Side-chain swaps in a minibinder against an M17 family peptidase domain

The surface covered by this binder was a stretch of helix bearing both charged and nonpolar side chains, together with the loops and short helical segment that followed it. It belonged to our target, the M17 family peptidase N-terminal domain-containing protein from Pseudomonas aeruginosa. The binder, 68 residues long, met it with a set of strands and a helix.

The target sequence: MEFLVKSVRPETLKTATLVLAVGEGRKLGASAKAVDDATGGAISAVLKRGDLAGKVGQTLLLQSLPNLKAERVLLVGAGKERELGDRQYRKLASAVLSTLKGLAGADAALALGDLAVKGRDAHAKARLLVETLADGLYVFDRYKSQKAEPLKLKKLTLLADKADSAAVEQGSKEAQAIANGMALTRDLGNLPPNVCHPTFLGEQATGLAKQFKGLEV

The starting binder: GKTTLLNKKEFKEFLDKYKPKIIFKEQISENYLLLIGKIEEDGKKKKLFMFIQEIDGKIFVVIYEKIQ

In silico complex, binder last:
Amino acid sequence: MEFLVKSVRPETLKTATLVLAVGEGRKLGASAKAVDDATGGAISAVLKRGDLAGKVGQTLLLQSLPNLKAERVLLVGAGKERELGDRQYRKLASAVLSTLKGLAGADAALALGDLAVKGRDAHAKARLLVETLADGLYVFDRYKSQKAEPLKLKKLTLLADKADSAAVEQGSKEAQAIANGMALTRDLGNLPPNVCHPTFLGEQATGLAKQFKGLEV
Amino acid sequence: GKTTLLNKKEFKEFLDKYKPKIIFKEQISENYLLLIGKIEEDGKKKKLFMFIQEIDGKIFVVIYEKIQ
């Protein structure tokens, strides 16, 4: 899975799926508002009909909206204004990923940067989001007789304001590093009893190994 | 177990301070190195899983501690 950060307006972005948060009481943040305006009120119309209440983790997929380069818009409920904490944000992120896994598109853009999470800056939100997404993408099937079918989804783009871009990039990289370590830890714990060692690339020094002293076995 | 995230400088300081006995080393990929080591801290033996990664030119080290 590739994680990217972009600082573009969501209504102008070409993507298989554009993800937007909506709050209870038909609350639209800046990203959802911009897309609603660009589509002649398509999001507002759906909310007025009651098709999505906006509770945390509720989803609604919209297809073929007018005046968008996005093929699909995925709406996700963010709950009541100013009540979204870490647990609810992870629930929202997990619901988004679960829906995206079932779609044919190879990419998605998450226009969630304007969504407030209690006590969290842009760096912390990126950490929580990417850790949750990467954790939900973990599959251990190396030694199974039936392997999971590869996901069509290959790329996730986090949309962020330019002012937050560096913080979101740093948080995303940190989250990826953590998730990679935890995935390898789980792989090591899931090995059959007769598989004793991870695979070696040999003892040849790499640039990475040479940057530290005292690594001799 | 406890998980800690370190940058390059912090990991150098960690190695200098704790001097873990490296019992296993594997290059997972060009940008990903696994080290397994042992330390003794406050009379307790701990196994360390050290995941050294380079992502977009930056070093990230994840240390997972397991009490033996």

All structures and outcomes here were predictions of the interface, and none was backed by experiment. At each step, a script made one or two swaps in the best binder so far, which I will call the working design, and the variant was compared with that design.

1. The swap was Phe60Asn, and the binder's predicted hold on the target became far looser. In the binder's fifth strand, Phe60 had rested against Lys173, Glu174 and Ala177 of the target helix. With asparagine, the binder could not be placed reliably. Most likely a small polar amide could not replace a broad ring lying over alanine and the carbon stems of the charged residues.

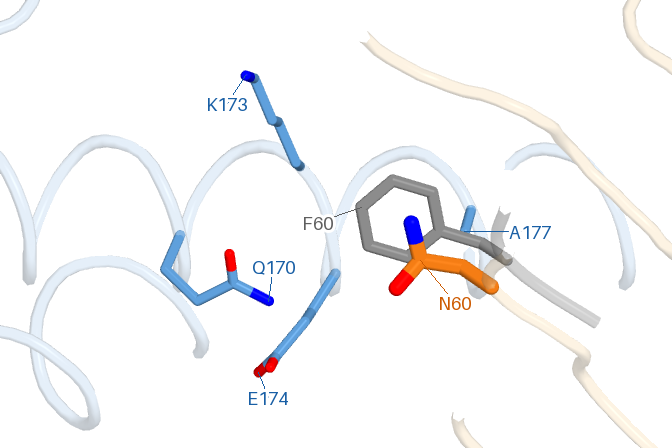
Phe60Asn, with the old side chain in gray, the new one in orange, and target residues Gln170, Lys173, Glu174 and Ala177 in blue. Here and below, any dashes link polar atoms that lie close in one sampled model; the description keeps to bonds found in a majority of the models.

2. For Phe11Val with Leu34Asn, the prediction was severely impaired binding. Phe11, in the binder's helix, had touched the target's Phe212, while Leu34, in the third strand, had met the target's Leu184. No dependable arrangement emerged for the variant. One swap shrank a nonpolar side chain and the other made one polar, so either could have done the damage.

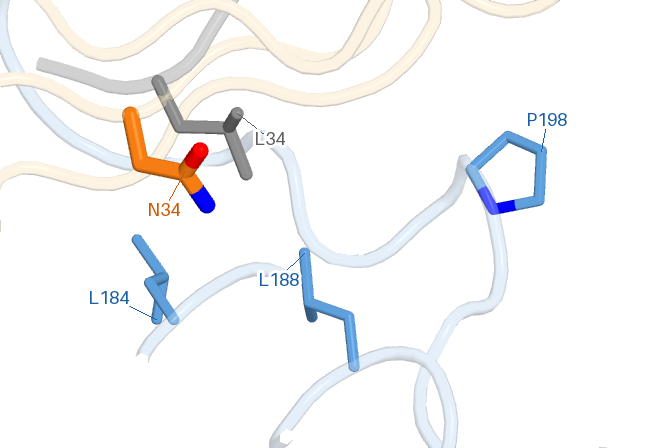
Leu34Asn, shown with target residues Leu184, Leu188 and Pro198.

3. The Phe24Tyr variant was about level with the working design in predicted binding. In the second strand, phenylalanine had lain against Pro198 and Phe200 of a target loop, whereas tyrosine lay against Thr199 of that loop. This looked like an even trade of contacts, and the working design kept Phe24.

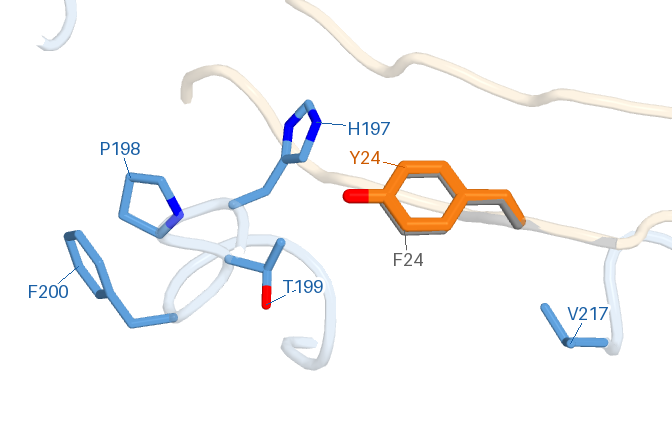
Phe24Tyr beside the target's His197, Pro198, Thr199, Phe200 and Val217.

4. Glu54Val modified the fourth strand, and the binder's computed affinity fell steeply. Glu54 had only grazed the target's Leu208, yet the valine variant had no trustworthy position on the target. So faint a contact did not explain so large a loss.

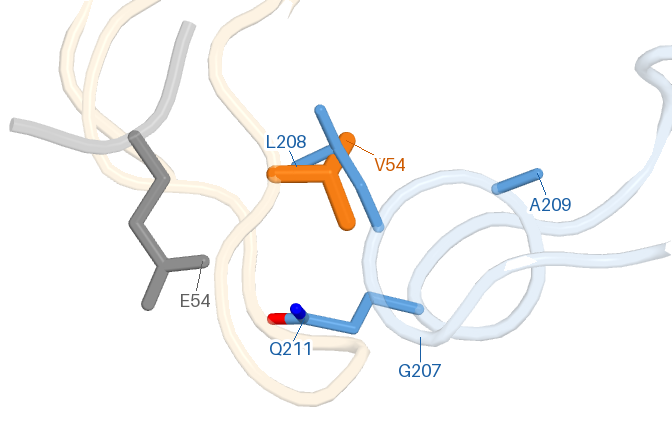
Glu54Val, overlaid on the earlier design's pose, with target residues Gly207, Leu208, Ala209 and Gln211.

5. The verdict on Ile55Gln was that modelled binding worsened. From the fourth strand, Ile55 had nestled against Lys173, Gln176 and Ala177 of the target, sharing part of the patch under the binder's Phe60. The variant's placement was uncertain. Glutamine had ample length, but its flexible chain and polar tip probably suited this spot less well than a branched hydrocarbon.

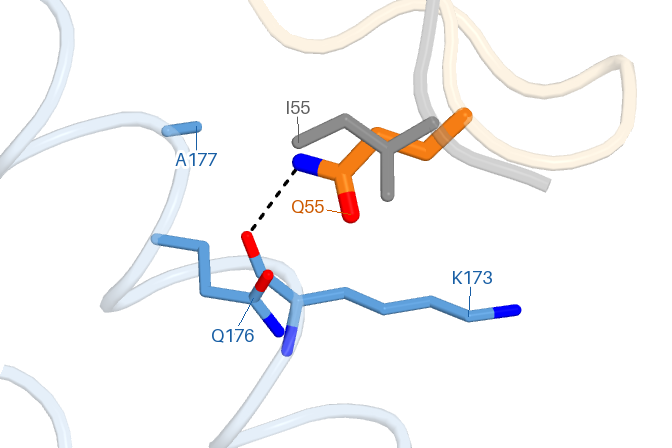
Ile55Gln and the target's Lys173, Gln176 and Ala177.

6. Next came Ser29Met, and the effect was a looser predicted hold. Ser29, in the second strand, had made no lasting contact with the target, and the methionine variant gave no reliable complex to inspect. The larger side chain may have crowded its surroundings, but the contacts offered no explanation.

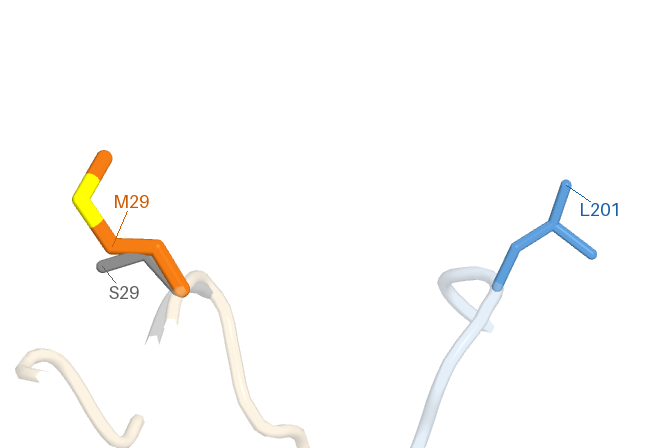
Ser29Met, drawn with Leu201 of the target.

7. The prediction for Lys12Met with Phe60Trp was greatly impaired binding. Lys12, in the binder's helix, had leaned on the target's Phe212, and Phe60 had covered the target's Lys173, Glu174 and Ala177. Where the variant sat was unclear. Tryptophan preserved aromatic character but may have been too bulky, although its effect could not be separated from that of the methionine.

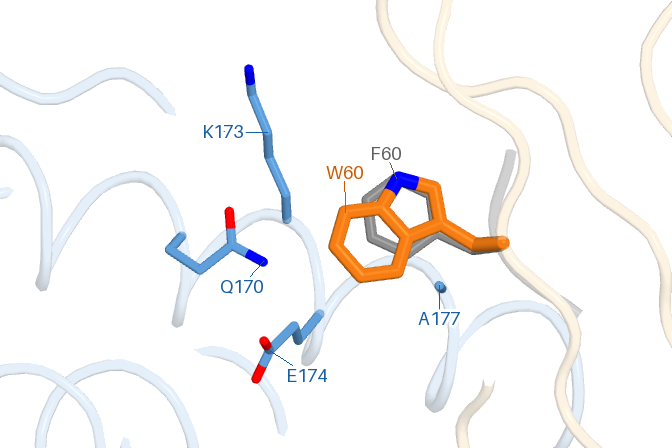
Phe60Trp with target residues Gln170, Lys173, Glu174 and Ala177.

8. The Gln53Asp variant was predicted to be a weaker binder than the working design. Gln53, in the fourth strand, had lain against the target's Ala177 and formed hydrogen bonds to that residue's backbone and to the target's Asn180. No convincing fit was found with aspartate. Being shorter and lacking a side-chain hydrogen-bond donor, it presumably could not reproduce that arrangement.

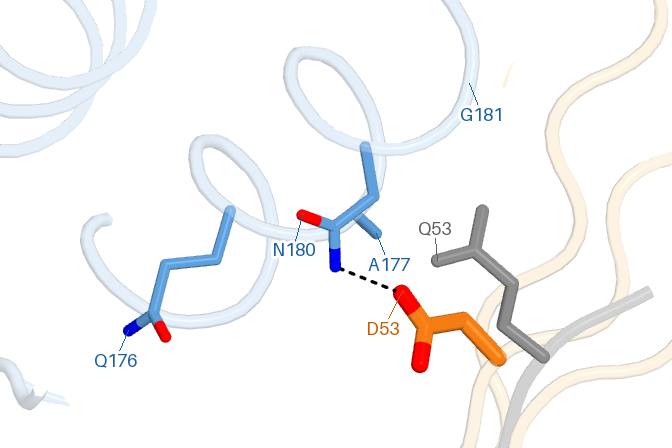
Gln53Asp near the target's Gln176, Ala177, Asn180 and Gly181.

9. With Gln27His in the second strand, the binder's expected affinity held roughly steady. Glutamine had touched the target's Thr206 and formed a hydrogen bond with it. Histidine gave up the bond but spread across the target's Glu203, Ala205 and Thr206. The wider contact may have offset the loss, and the swap was not carried forward.

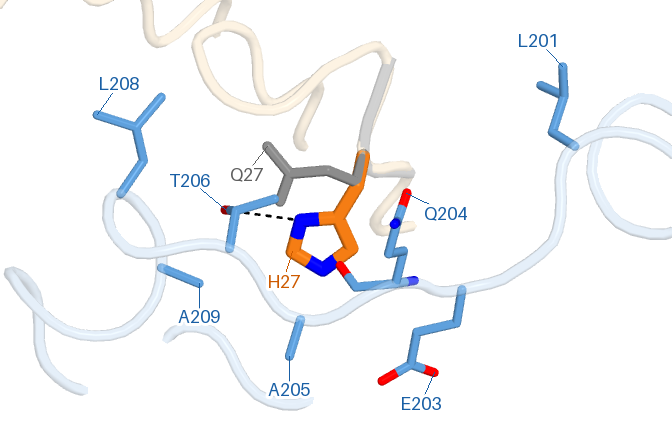
Gln27His among target residues including Glu203, Ala205, Thr206 and Ala209.

10. For Leu5Glu with Lys58Gln, the computed verdict was worsened binding. Leu5, in the first strand, had touched the target's Glu174. Lys58, in the fifth, had formed a hydrogen bond to the target's Gln170 while sitting near the like charge of its Lys173. The new contacts could not be established. Placing a glutamate beside Glu174 plausibly caused repulsion, but neither swap was tried alone.

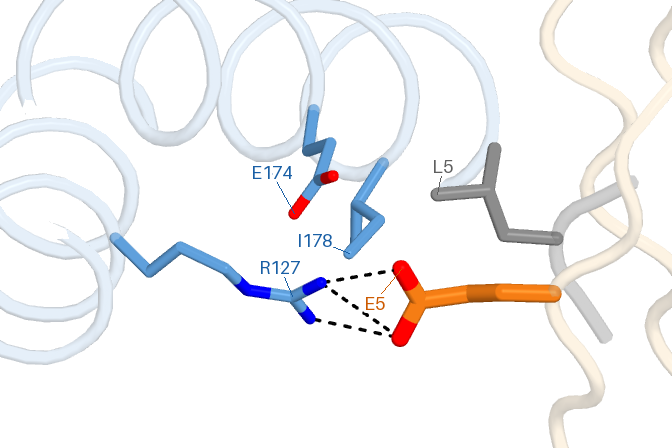
Leu5Glu, shown with the target's Arg127, Glu174 and Ile178.

11. The swap was Lys66Arg, and the predicted hold became tighter. Neither lysine nor arginine at this fifth-strand position kept up a contact with the target, and elsewhere the binder's Ile52 lost touch with the target's Leu208. The contacts therefore did not account for the gain. Arg66 entered the working design.

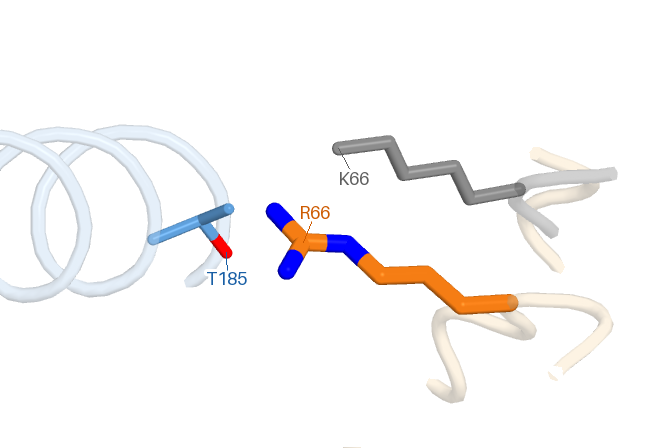
Lys66Arg with target residue Thr185.

12. For Ile55Ala, the prediction was sharply impaired binding. Isoleucine had spanned the target's Lys173, Gln176 and Ala177, and with alanine the binder had no well-defined seat. A lone methyl group probably left much of that surface uncovered. Taken with the glutamine in step 5, this suggested that the position needed both bulk and nonpolar character.

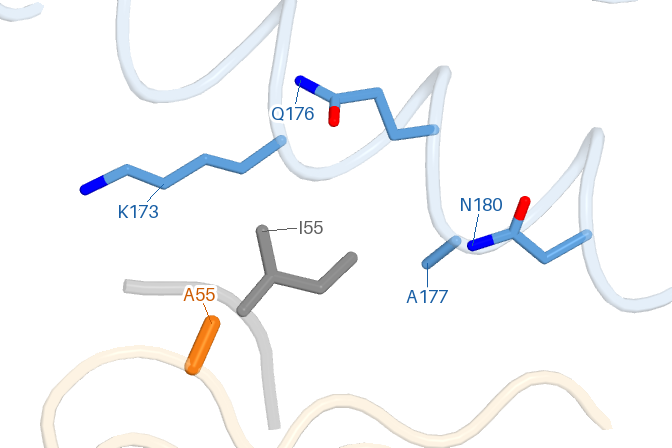
Ile55Ala, overlaid on the earlier design's pose, with the target's Lys173, Gln176, Ala177 and Asn180.

13. The variant carrying Lys12Met and Phe60Val was modelled as a far weaker binder than the working design. By now Lys12 lay against the target's Leu215, while Phe60 still covered the target's Lys173, Glu174 and Ala177. The variant could not be positioned with any certainty. Loss of the ring was a plausible cause, given step 1, but Lys12Met was also present in step 7 and could have contributed both times.

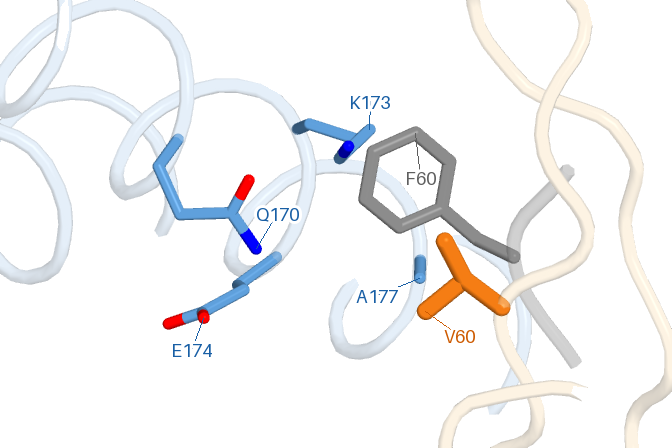
Phe60Val beside target residues Gln170, Lys173, Glu174 and Ala177.

14. Lys58Glu reversed a charge in the fifth strand, and the binder's predicted affinity rose. Like lysine, glutamate formed a hydrogen bond to the target's Gln170, but it also made a salt bridge with the target's Lys173, where positive charges had faced each other before. Turning repulsion into attraction was the likely benefit. Elsewhere, the binder's Leu15 and Leu33 picked up contacts with the target's Leu215 and Leu208, respectively. Glu58 joined Arg66 in the working design.

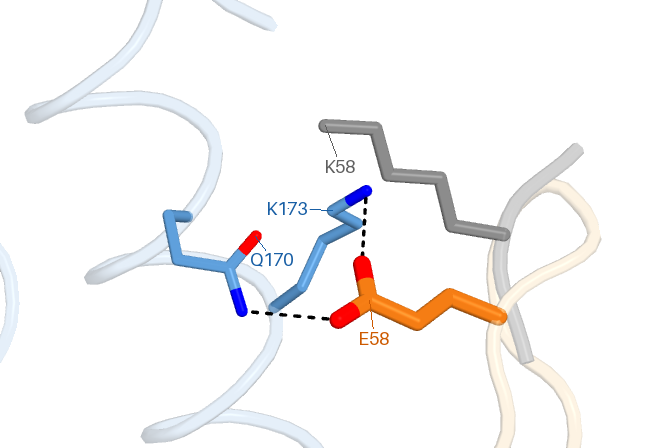
Lys58Glu with the target's Gln170 and Lys173.

15. The verdict on Ile22Tyr with Tyr32Phe was improved binding in the prediction. In the second strand, Tyr22 kept isoleucine's contact with the target's Leu215 and also reached its Glu216. In the third, Phe32 stayed against the target's Asn180 and Leu184 but, lacking the hydroxyl, lost a hydrogen bond to the Asn180 backbone. New hydrogen bonds to the target's backbone appeared too, from the binder's Lys25 to Phe212 and from its Glu26 to Thr199 and Phe200. The second strand may have settled more closely onto the target, though neither swap could be credited alone. Both were carried forward.

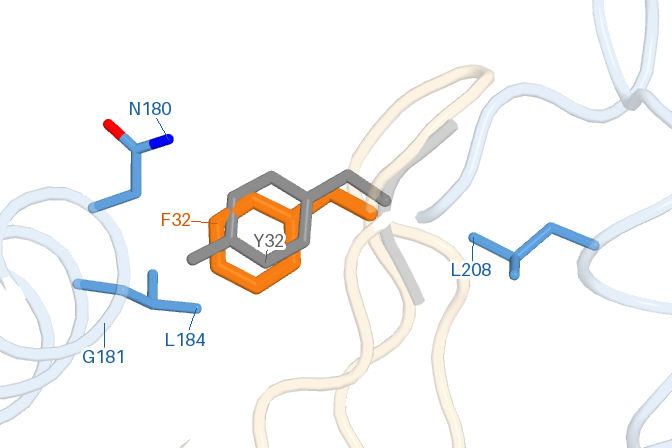
Tyr32Phe with target residues Asn180, Gly181, Leu184 and Leu208.

16. The swaps were Leu5Lys and Gln27Met, and the modelled hold became much looser. In the working design, Leu5 touched the target's Glu174 and Ile178, and Gln27 now rested on the target's Ala209. The variant yielded no dependable complex. Lysine might have paired with Glu174, yet it probably made a poor neighbour for the nonpolar Ile178. The methionine could equally have been responsible.

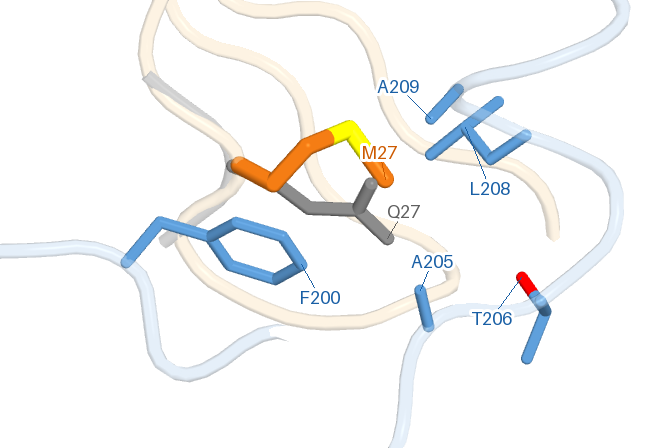
Gln27Met, overlaid on the earlier design's pose, with the target's Phe200, Ala205, Thr206, Leu208 and Ala209.

17. The prediction for Glu26Lys was essentially unaltered binding. From the second strand, Glu26 had touched the target's Pro198 and Thr199 and formed hydrogen bonds to the backbone of its Thr199 and Phe200. Lysine made no persistent contact, and the binder's Phe49 also parted from the target's Leu188. Those interactions apparently added little on balance, perhaps because a glutamate must shed water to form such bonds. The working design retained Glu26.

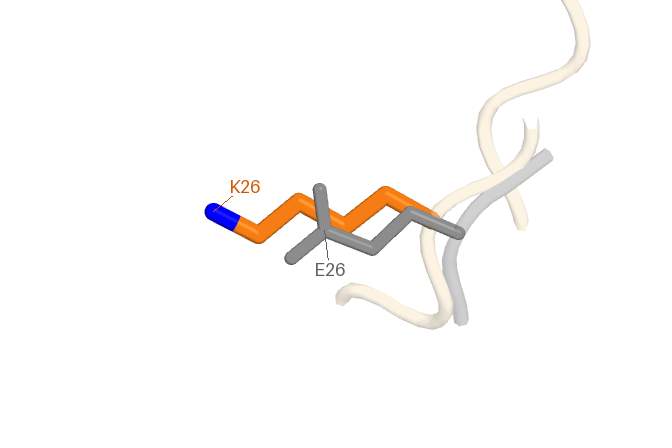
Glu26Lys, with the old binder overlaid on the new pose and no target residue near enough to be drawn.

18. The Gln53Met variant was a much weaker predicted binder than the working design. Glutamine had still been hydrogen-bonded to the target's Asn180 and to the backbone of its Ala177, and with methionine the binder's placement became unreliable. Methionine offered similar size without the amide. Together with the aspartate in step 8, this pointed to the amide's hydrogen bonds as the feature that mattered.

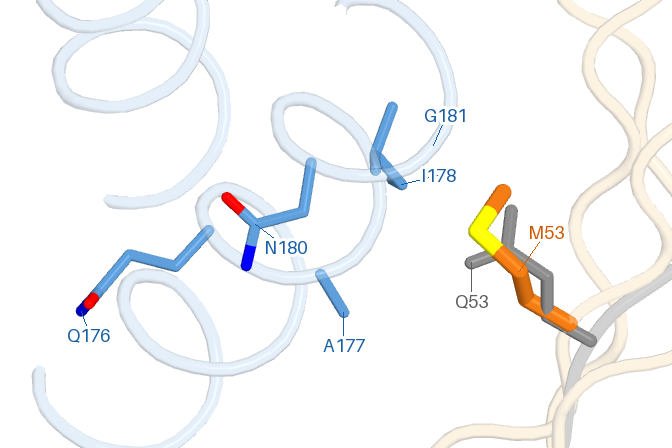
Gln53Met with target residues Gln176, Ala177, Ile178, Asn180 and Gly181.

The best design of the series was the one from step 15, which carried Ile22Tyr, Tyr32Phe, Lys58Glu and Lys66Arg. It ranked far above the starting binder in predicted binding, and its interface was modelled with confidence.

Its sequence: GKTTLLNKKEFKEFLDKYKPKYIFKEQISENFLLLIGKIEEDGKKKKLFMFIQEIDGEIFVVIYERIQ

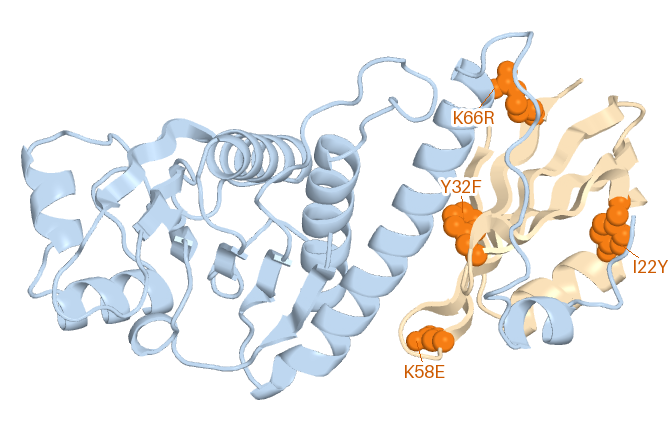
The whole final complex, with the target in pale blue, the binder in pale orange, and the side chains that differ from the start as orange spheres.

So what did this target want from a binder? The clearest preferences lay along the target helix from Gln170 to Asn180. There the predictions favored phenylalanine at binder position 60 and a bulky nonpolar side chain, isoleucine, at 55, both covering the target's Lys173 and Ala177. They also favored glutamine at 53 for its hydrogen bonds, and glutamate at 58 to complement the charge of Lys173.

Beyond that core, the favored design kept its nonpolar Leu5, Phe11 and Leu34 against the target's Ile178, Phe212 and Leu184, respectively, although these positions were only changed in paired swaps. The binder's Tyr22 and Phe32 were likewise favored as a pair. Its Ser29, Glu54 and Arg66 were preferred to the alternatives tried, for reasons the contacts did not reveal. Binder positions 24, 26 and 27 were more forgiving, each accepting a single swap with little predicted effect.

What the predictions argued against was shrinking the binder's nonpolar side chains at 55 and 60 or making them polar, removing the amide at 53, and setting a positive charge at 58 opposite the target's Lys173.